Mutations in a minibinder against a Lactobacillus L,D-TPase catalytic domain-containing protein

The starting design is a helical minibinder of 81 residues that lays its first two helices and the following loop against the target, an L,D-TPase catalytic domain-containing protein from Lactobacillus. All structures and outcomes here are computed predictions, not laboratory measurements.

Target sequence: MSNNGIGNNYIVVSLTDQKLWIYKNGKCVVTLDTIVTGTVETKIAHKNLETPTGVWYIQYKESPSVLKGINDDGSKYSVDVKYWMPFTLTGCGFHDNSWRKNWSKTAYLNDGSYGCVNLKPSDAPKVWNNIEKNEAVIIYK

Starting design: QKLSPKMQQLVNNFEDLFLQYKDNPSMLKERIIRLVEQNKIDAEDAVKALEELLKKYPDEESLKDILKEVKEYYKKKKEEQ

Binder residues Asn13, Phe14, Leu17, Leu35 and Ile41 gather around Leu89 in a target loop, whose backbone forms hydrogen bonds with binder Asn13 and Arg31. Binder Lys6 and Gln9 meet the target's strands, while binder Lys40 reaches target Glu62. Below, residues belong to the binder unless identified as the target's.

The first mutant, with Lys6Gln, Gln9Leu and Lys40Tyr, is predicted to bind far less strongly than the starting design. Originally, Lys6 hydrogen-bonds to target Asn134, Gln9 to the backbone of target Val55, and Lys40 forms a salt bridge with target Glu62. The mutant cannot be placed reliably. Leucine has no polar side-chain group and tyrosine no positive charge, but neither can be blamed individually.

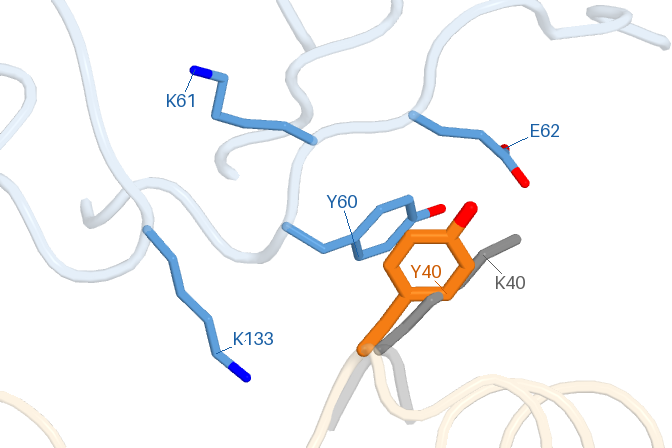
Lys40Tyr overlaid on the earlier pose near target Tyr60, Lys61, Glu62 and Lys133, with the old side chain gray, the new one orange and target residues blue. Dashes in these pictures mark polar contacts in a single prediction; the discussion ignores those that don't recur across predictions.

With Asp16Pro, affinity will probably fall sharply. Asp16 only grazes target Trp56 and Thr90, yet the mutant has no dependable binding position. Proline lacks a backbone amide hydrogen and likely distorts helix 1, which supplies much of the interface.

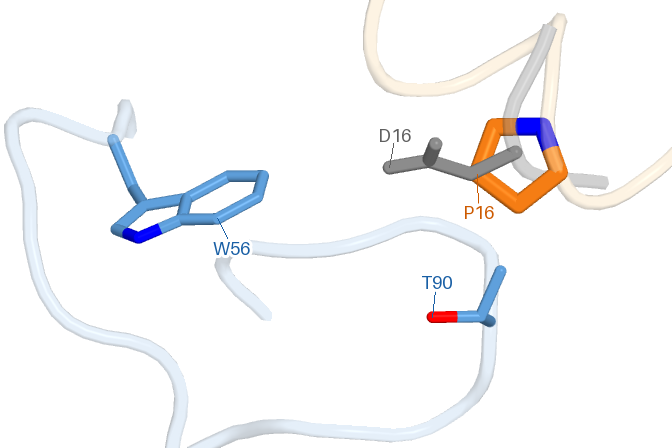
Asp16Pro overlaid on the earlier pose, with target Trp56 and Thr90.

The binder with Leu17His should bind far less avidly than the starting design. Leu17, on helix 1, rests against target Leu89, whereas the mutant's placement is uncertain. A polar imidazole is presumably a poor partner for that hydrophobic side chain.

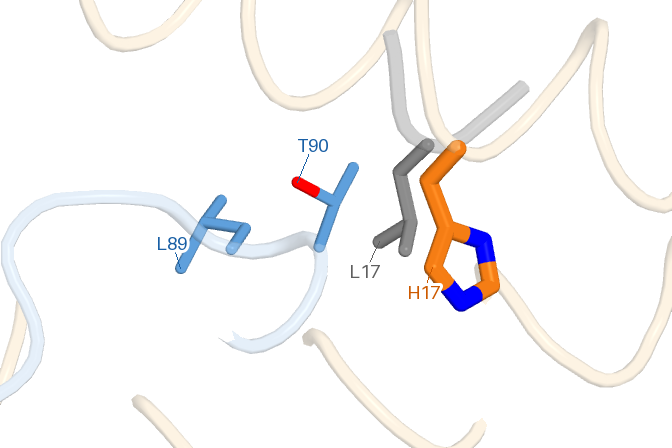
Leu17His overlaid on the earlier pose, with target Leu89 and Thr90.

Once Gln9Asn is introduced, the predicted interaction strengthens greatly. Both amides hydrogen-bond from helix 1 to the backbone of target Val55 and lie against target Trp56 and Tyr57, so the contacts alone do not explain the gain. Asparagine, one methylene shorter, may make the same bond with less flexibility to lose. This mutant becomes the best design so far, and Asn9 is carried forward.

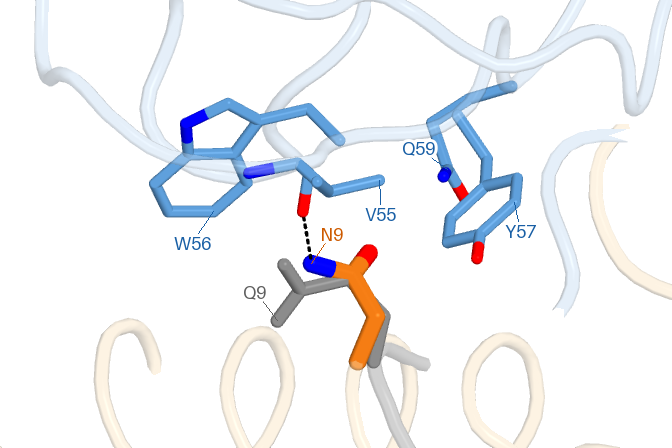
Gln9Asn beside target Val55, Trp56, Tyr57 and Gln59.

As a result of Asn9Met, Asn39Gln and Lys40Ser, computed affinity drops steeply, and no clear binding mode emerges. Methionine cannot reproduce the side-chain hydrogen bond to target Val55, nor serine the salt bridge to target Glu62. Either loss may matter more than the change at Asn39, a loop residue that merely brushes target Lys133.

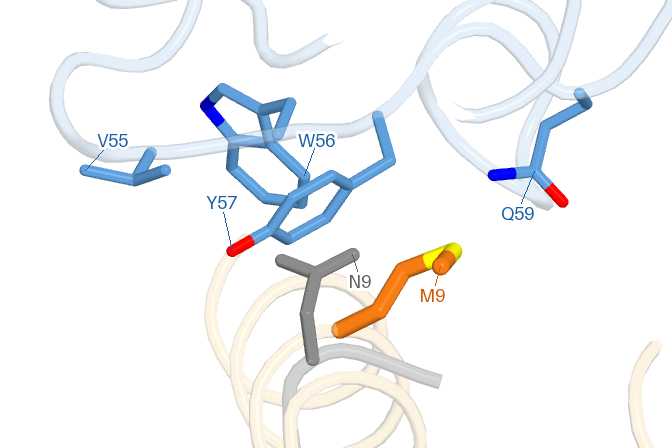
Asn9Met beside target Val55, Trp56, Tyr57 and Gln59.

When Lys6Phe, Gln20Lys and Glu51Lys are modeled, the complex is strongly destabilized. Phe6 still touches target Tyr57 and Asn134 but loses the hydrogen bond to the latter. Lys20 bonds to the backbone of target Thr90, which Gln20 hardly reaches, and position 51 on helix 3 makes no lasting target contact. The new bond apparently fails to offset the combined cost.

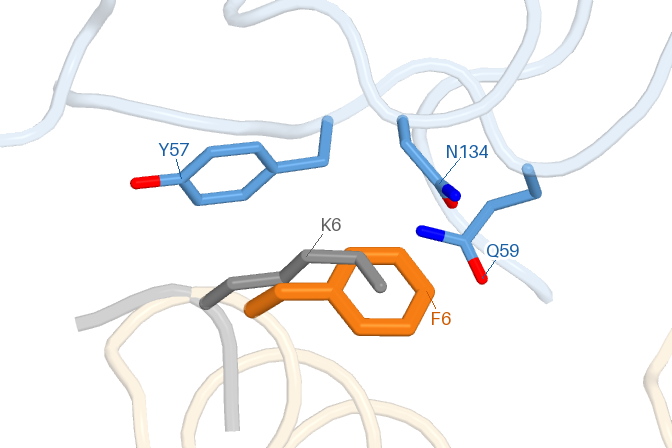
Lys6Phe beside target Tyr57, Gln59 and Asn134.

Assessed for binding, the mutant with Asp16Asn, Leu35Phe and Ile41Met is predicted to be far weaker than the best design so far. Leu35 on helix 2 and Ile41 in the loop both adjoin target Leu89, while Asp16 is peripheral. A bulkier ring and a longer chain may spoil that fit, although the mutant yields no trustworthy arrangement to inspect.

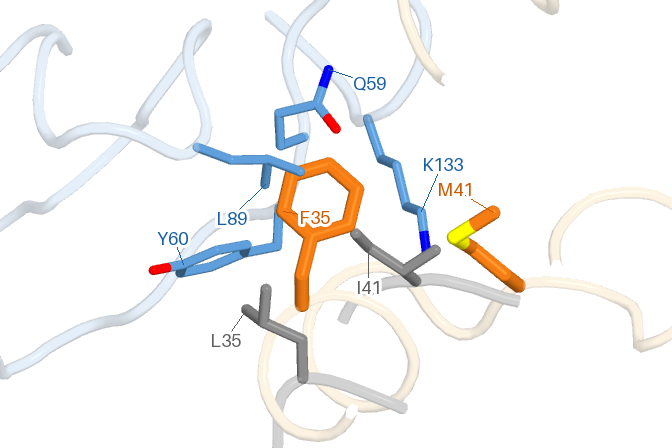
Leu35Phe and Ile41Met overlaid on the earlier pose, with target Gln59, Tyr60, Leu89 and Lys133.

With Leu10Met, Asn39Ser and Ile41Thr, affinity will probably decrease greatly. Leu10 only skims target Gln59 and Leu89, as Asn39 does target Lys133, and the new contacts are unresolved. Putting a smaller, polar threonine where Ile41 meets target Leu89 is a plausible cause, though it is not tested alone.

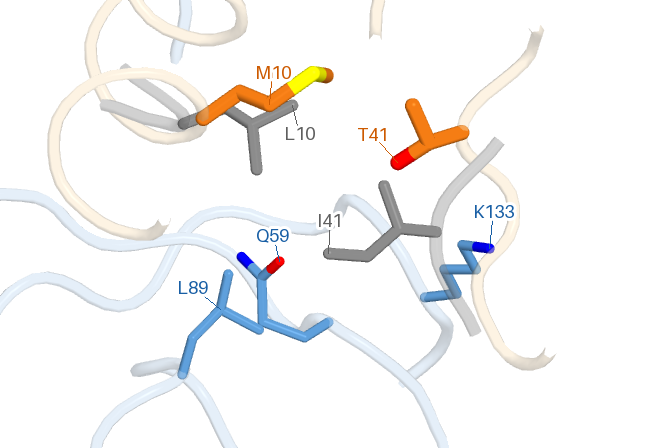
Ile41Thr and Leu10Met overlaid on the earlier pose, with target Gln59, Leu89 and Lys133.

The binder with Lys6Phe alone should bind less avidly than the best design so far. Contact with target Tyr57 and Asn134 again survives without the hydrogen bond, suggesting that this helix 1 position benefits from a polar or charged tip. The decline is smaller than when Gln20Lys and Glu51Lys accompany it, so one or both probably add to the damage.

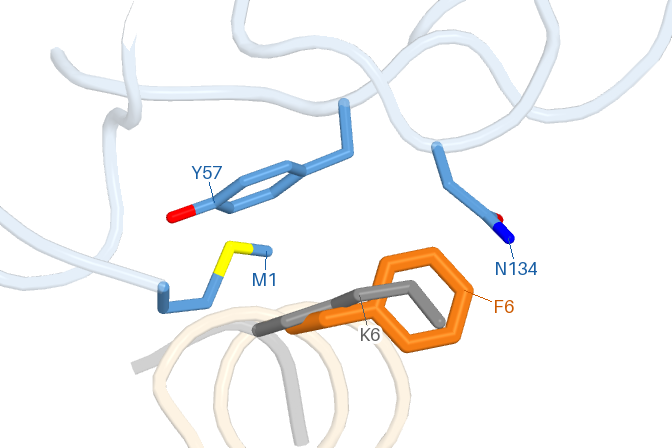
Lys6Phe beside target Met1, Tyr57 and Asn134.

Once Lys71Glu is introduced, the modeled interaction persists essentially unaltered. Neither side chain engages the target steadily from helix 4, which likely explains why the charge reversal is tolerated. The mutation is not kept.

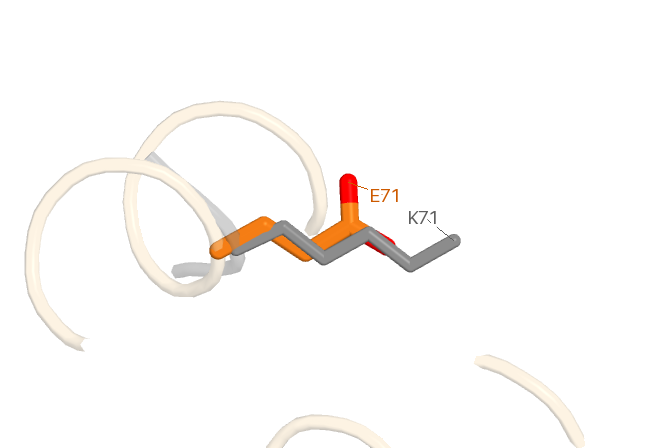
Lys71Glu, with no target residue close enough to draw.

Following Leu54Ile, predicted affinity roughly holds. Neither isomer makes a lasting target contact from helix 3. Elsewhere, Asp42 gains a salt bridge to target Lys133 without evident net benefit, and the best design so far is unchanged.

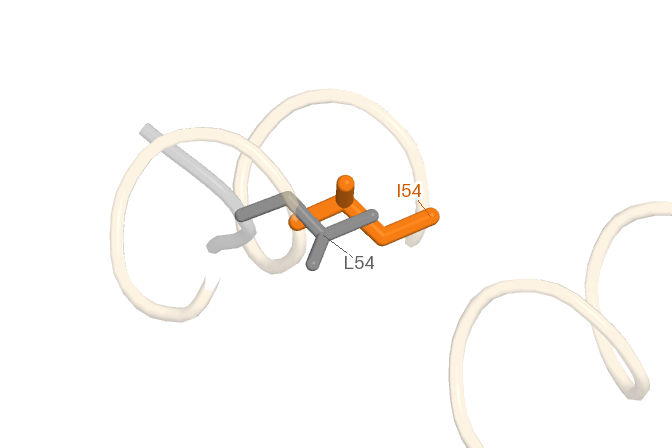
Leu54Ile, with no target residue near enough to show.

When Pro5Glu, Leu10Glu and Leu35Val are modeled, the complex is about as stable as before, but the binder sits differently. Glu5 gives up the contacts of Pro5 with target Asn4 and Gly5. Unlike the marginal Leu10, Glu10 lies against target Trp56, Thr88 and Leu89 and hydrogen-bonds to that leucine's backbone. Position 35 moves from target Leu89 to Thr90. Gains and losses may cancel, and these mutations are not retained.

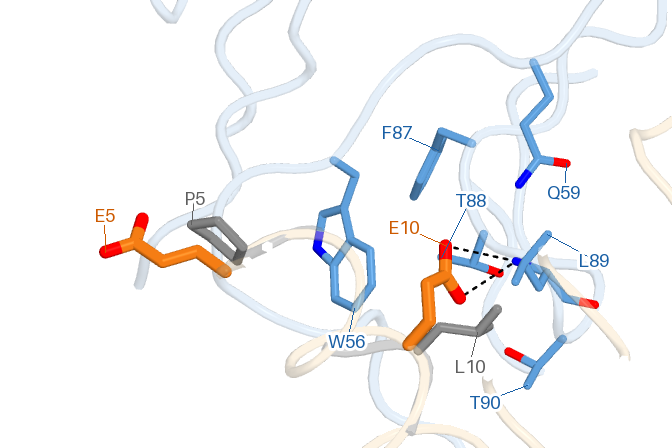
Leu10Glu and Pro5Glu, with the old binder overlaid on the new pose, near target Trp56, Gln59, Phe87, Thr88, Leu89 and Thr90.

The mutant with Pro5Gln, Lys6Gln and Ile41Leu is expected to bind far less strongly than the best design so far. It alters the residues facing target Asn4 and Gly5, Tyr57 and Asn134, and Leu89, respectively, and finds no convincing placement. Lost charge at position 6 or different branching at 41 could contribute, but the effects cannot be separated.

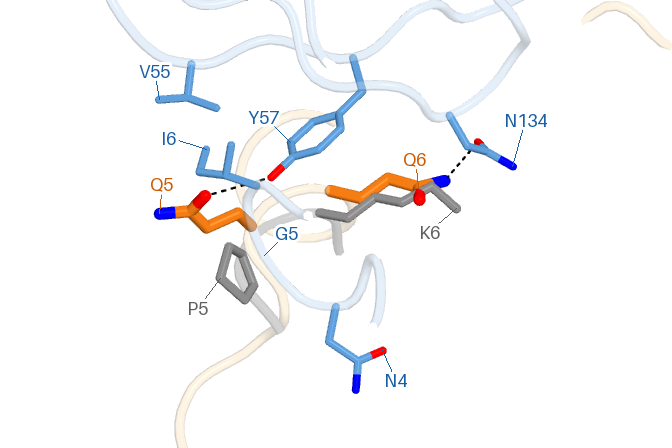
Pro5Gln and Lys6Gln beside target Asn4, Gly5, Ile6, Val55, Tyr57 and Asn134.

In the event of Lys40Ala, affinity will probably decrease sharply. Lys40 lies along target Tyr60, pairs with target Glu62 and hydrogen-bonds through its own backbone to target Lys133. Alanine keeps the backbone but has neither the reach nor the charge, and the binder's position becomes uncertain. The lysine side chain thus appears to anchor this loop to the target.

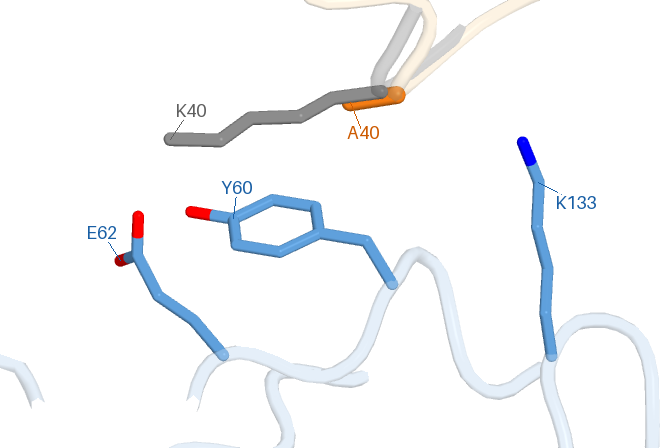
Lys40Ala overlaid on the earlier pose, with target Tyr60, Glu62 and Lys133.

The binder with Lys40Trp should bind far less avidly than the best design so far. An indole could in principle stack on target Tyr60, but it cannot form a salt bridge with target Glu62, and no reliable complex results. Bulk seems no substitute for a flexible, positively charged chain.

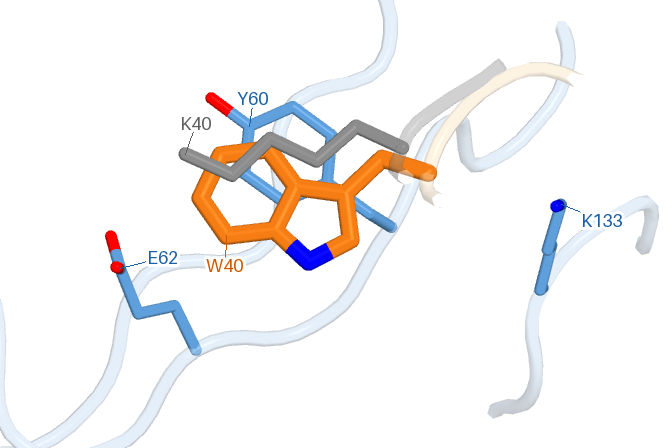
Lys40Trp beside target Tyr60, Glu62 and Lys133.

Once Lys6Arg, Asn12Gln and Gln20Met are introduced into helix 1, the predicted interaction strengthens greatly. Arg6 preserves the positive charge, the contact with target Tyr57 and the hydrogen bond to target Asn134. Met20 settles against target Thr90, which Gln20 only brushes, while neither residue at position 12 has a steady target partner. The flat guanidinium may suit the tyrosine ring, and methionine the threonine's methyl group, but no mutation can be credited alone. All three join Asn9 in the best design so far.

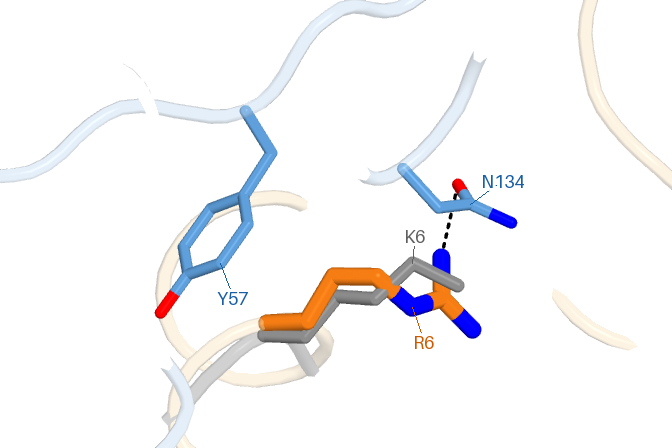
Lys6Arg beside target Tyr57 and Asn134.

As a result of Pro5Met, Asn13Gln and Phe14Trp, computed affinity falls steeply. Met5 keeps the contact with target Gly5, and Trp14 that with target Leu89. Gln13 retains the contacts of Asn13, adding target Trp56 and a hydrogen bond to the backbone of target Phe87. However, Leu17 parts from target Thr90, Leu35 leaves target Leu89, and Lys40 loses its backbone bond to target Lys133. The larger side chains may prop the rest of the interface apart.

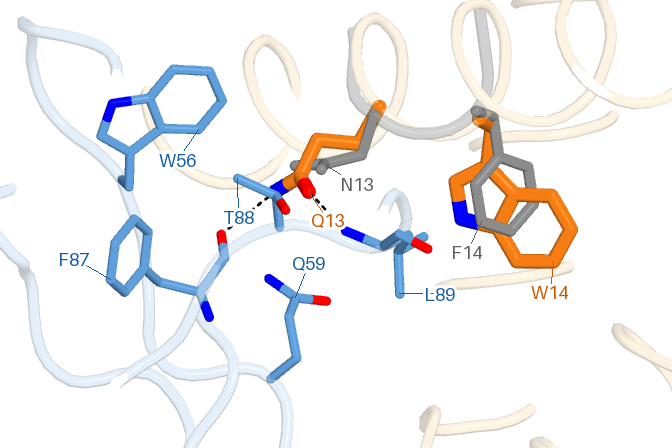
Asn13Gln and Phe14Trp beside target Trp56, Gln59, Phe87, Thr88 and Leu89.

The best design overall carries Lys6Arg, Gln9Asn, Asn12Gln and Gln20Met. Its interface is modeled with confidence, and it is predicted to bind far more strongly than the starting design.

Final design: QKLSPRMQNLVQNFEDLFLMYKDNPSMLKERIIRLVEQNKIDAEDAVKALEELLKKYPDEESLKDILKEVKEYYKKKKEEQ

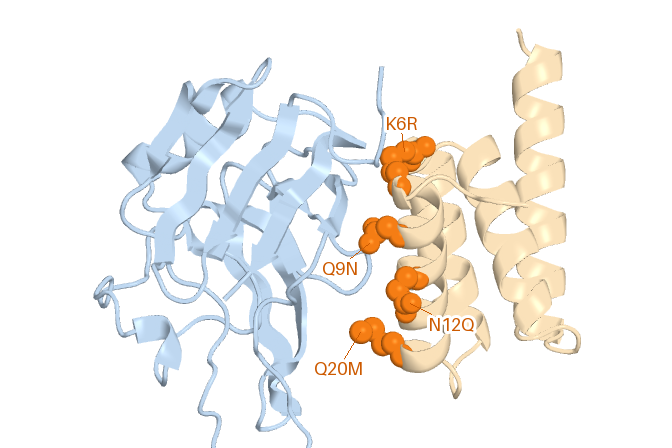
The whole final complex, with the target pale blue, the binder pale orange and side chains that differ from the start as orange spheres.

For this target, the predictions favor a snug hydrophobic cradle of Phe14, Leu17, Leu35 and Ile41 around target Leu89, with Asn13 and Arg31 bonding to its backbone. Along the target's strands they favor a short amide at position 9 and a long, positively charged hydrogen-bond donor at 6. In the loop they favor lysine at 40, opposite target Glu62. The best design also sets Met20 against target Thr90 and Asp42 against target Lys133, though their separate value is unproven. The predictions argue against proline in the middle of helix 1, histidine at 17, phenylalanine at 6 and uncharged replacements for Lys40. Less certainly, because the mutations come in groups, they also discourage enlarging the side chains around target Leu89 or replacing Ile41.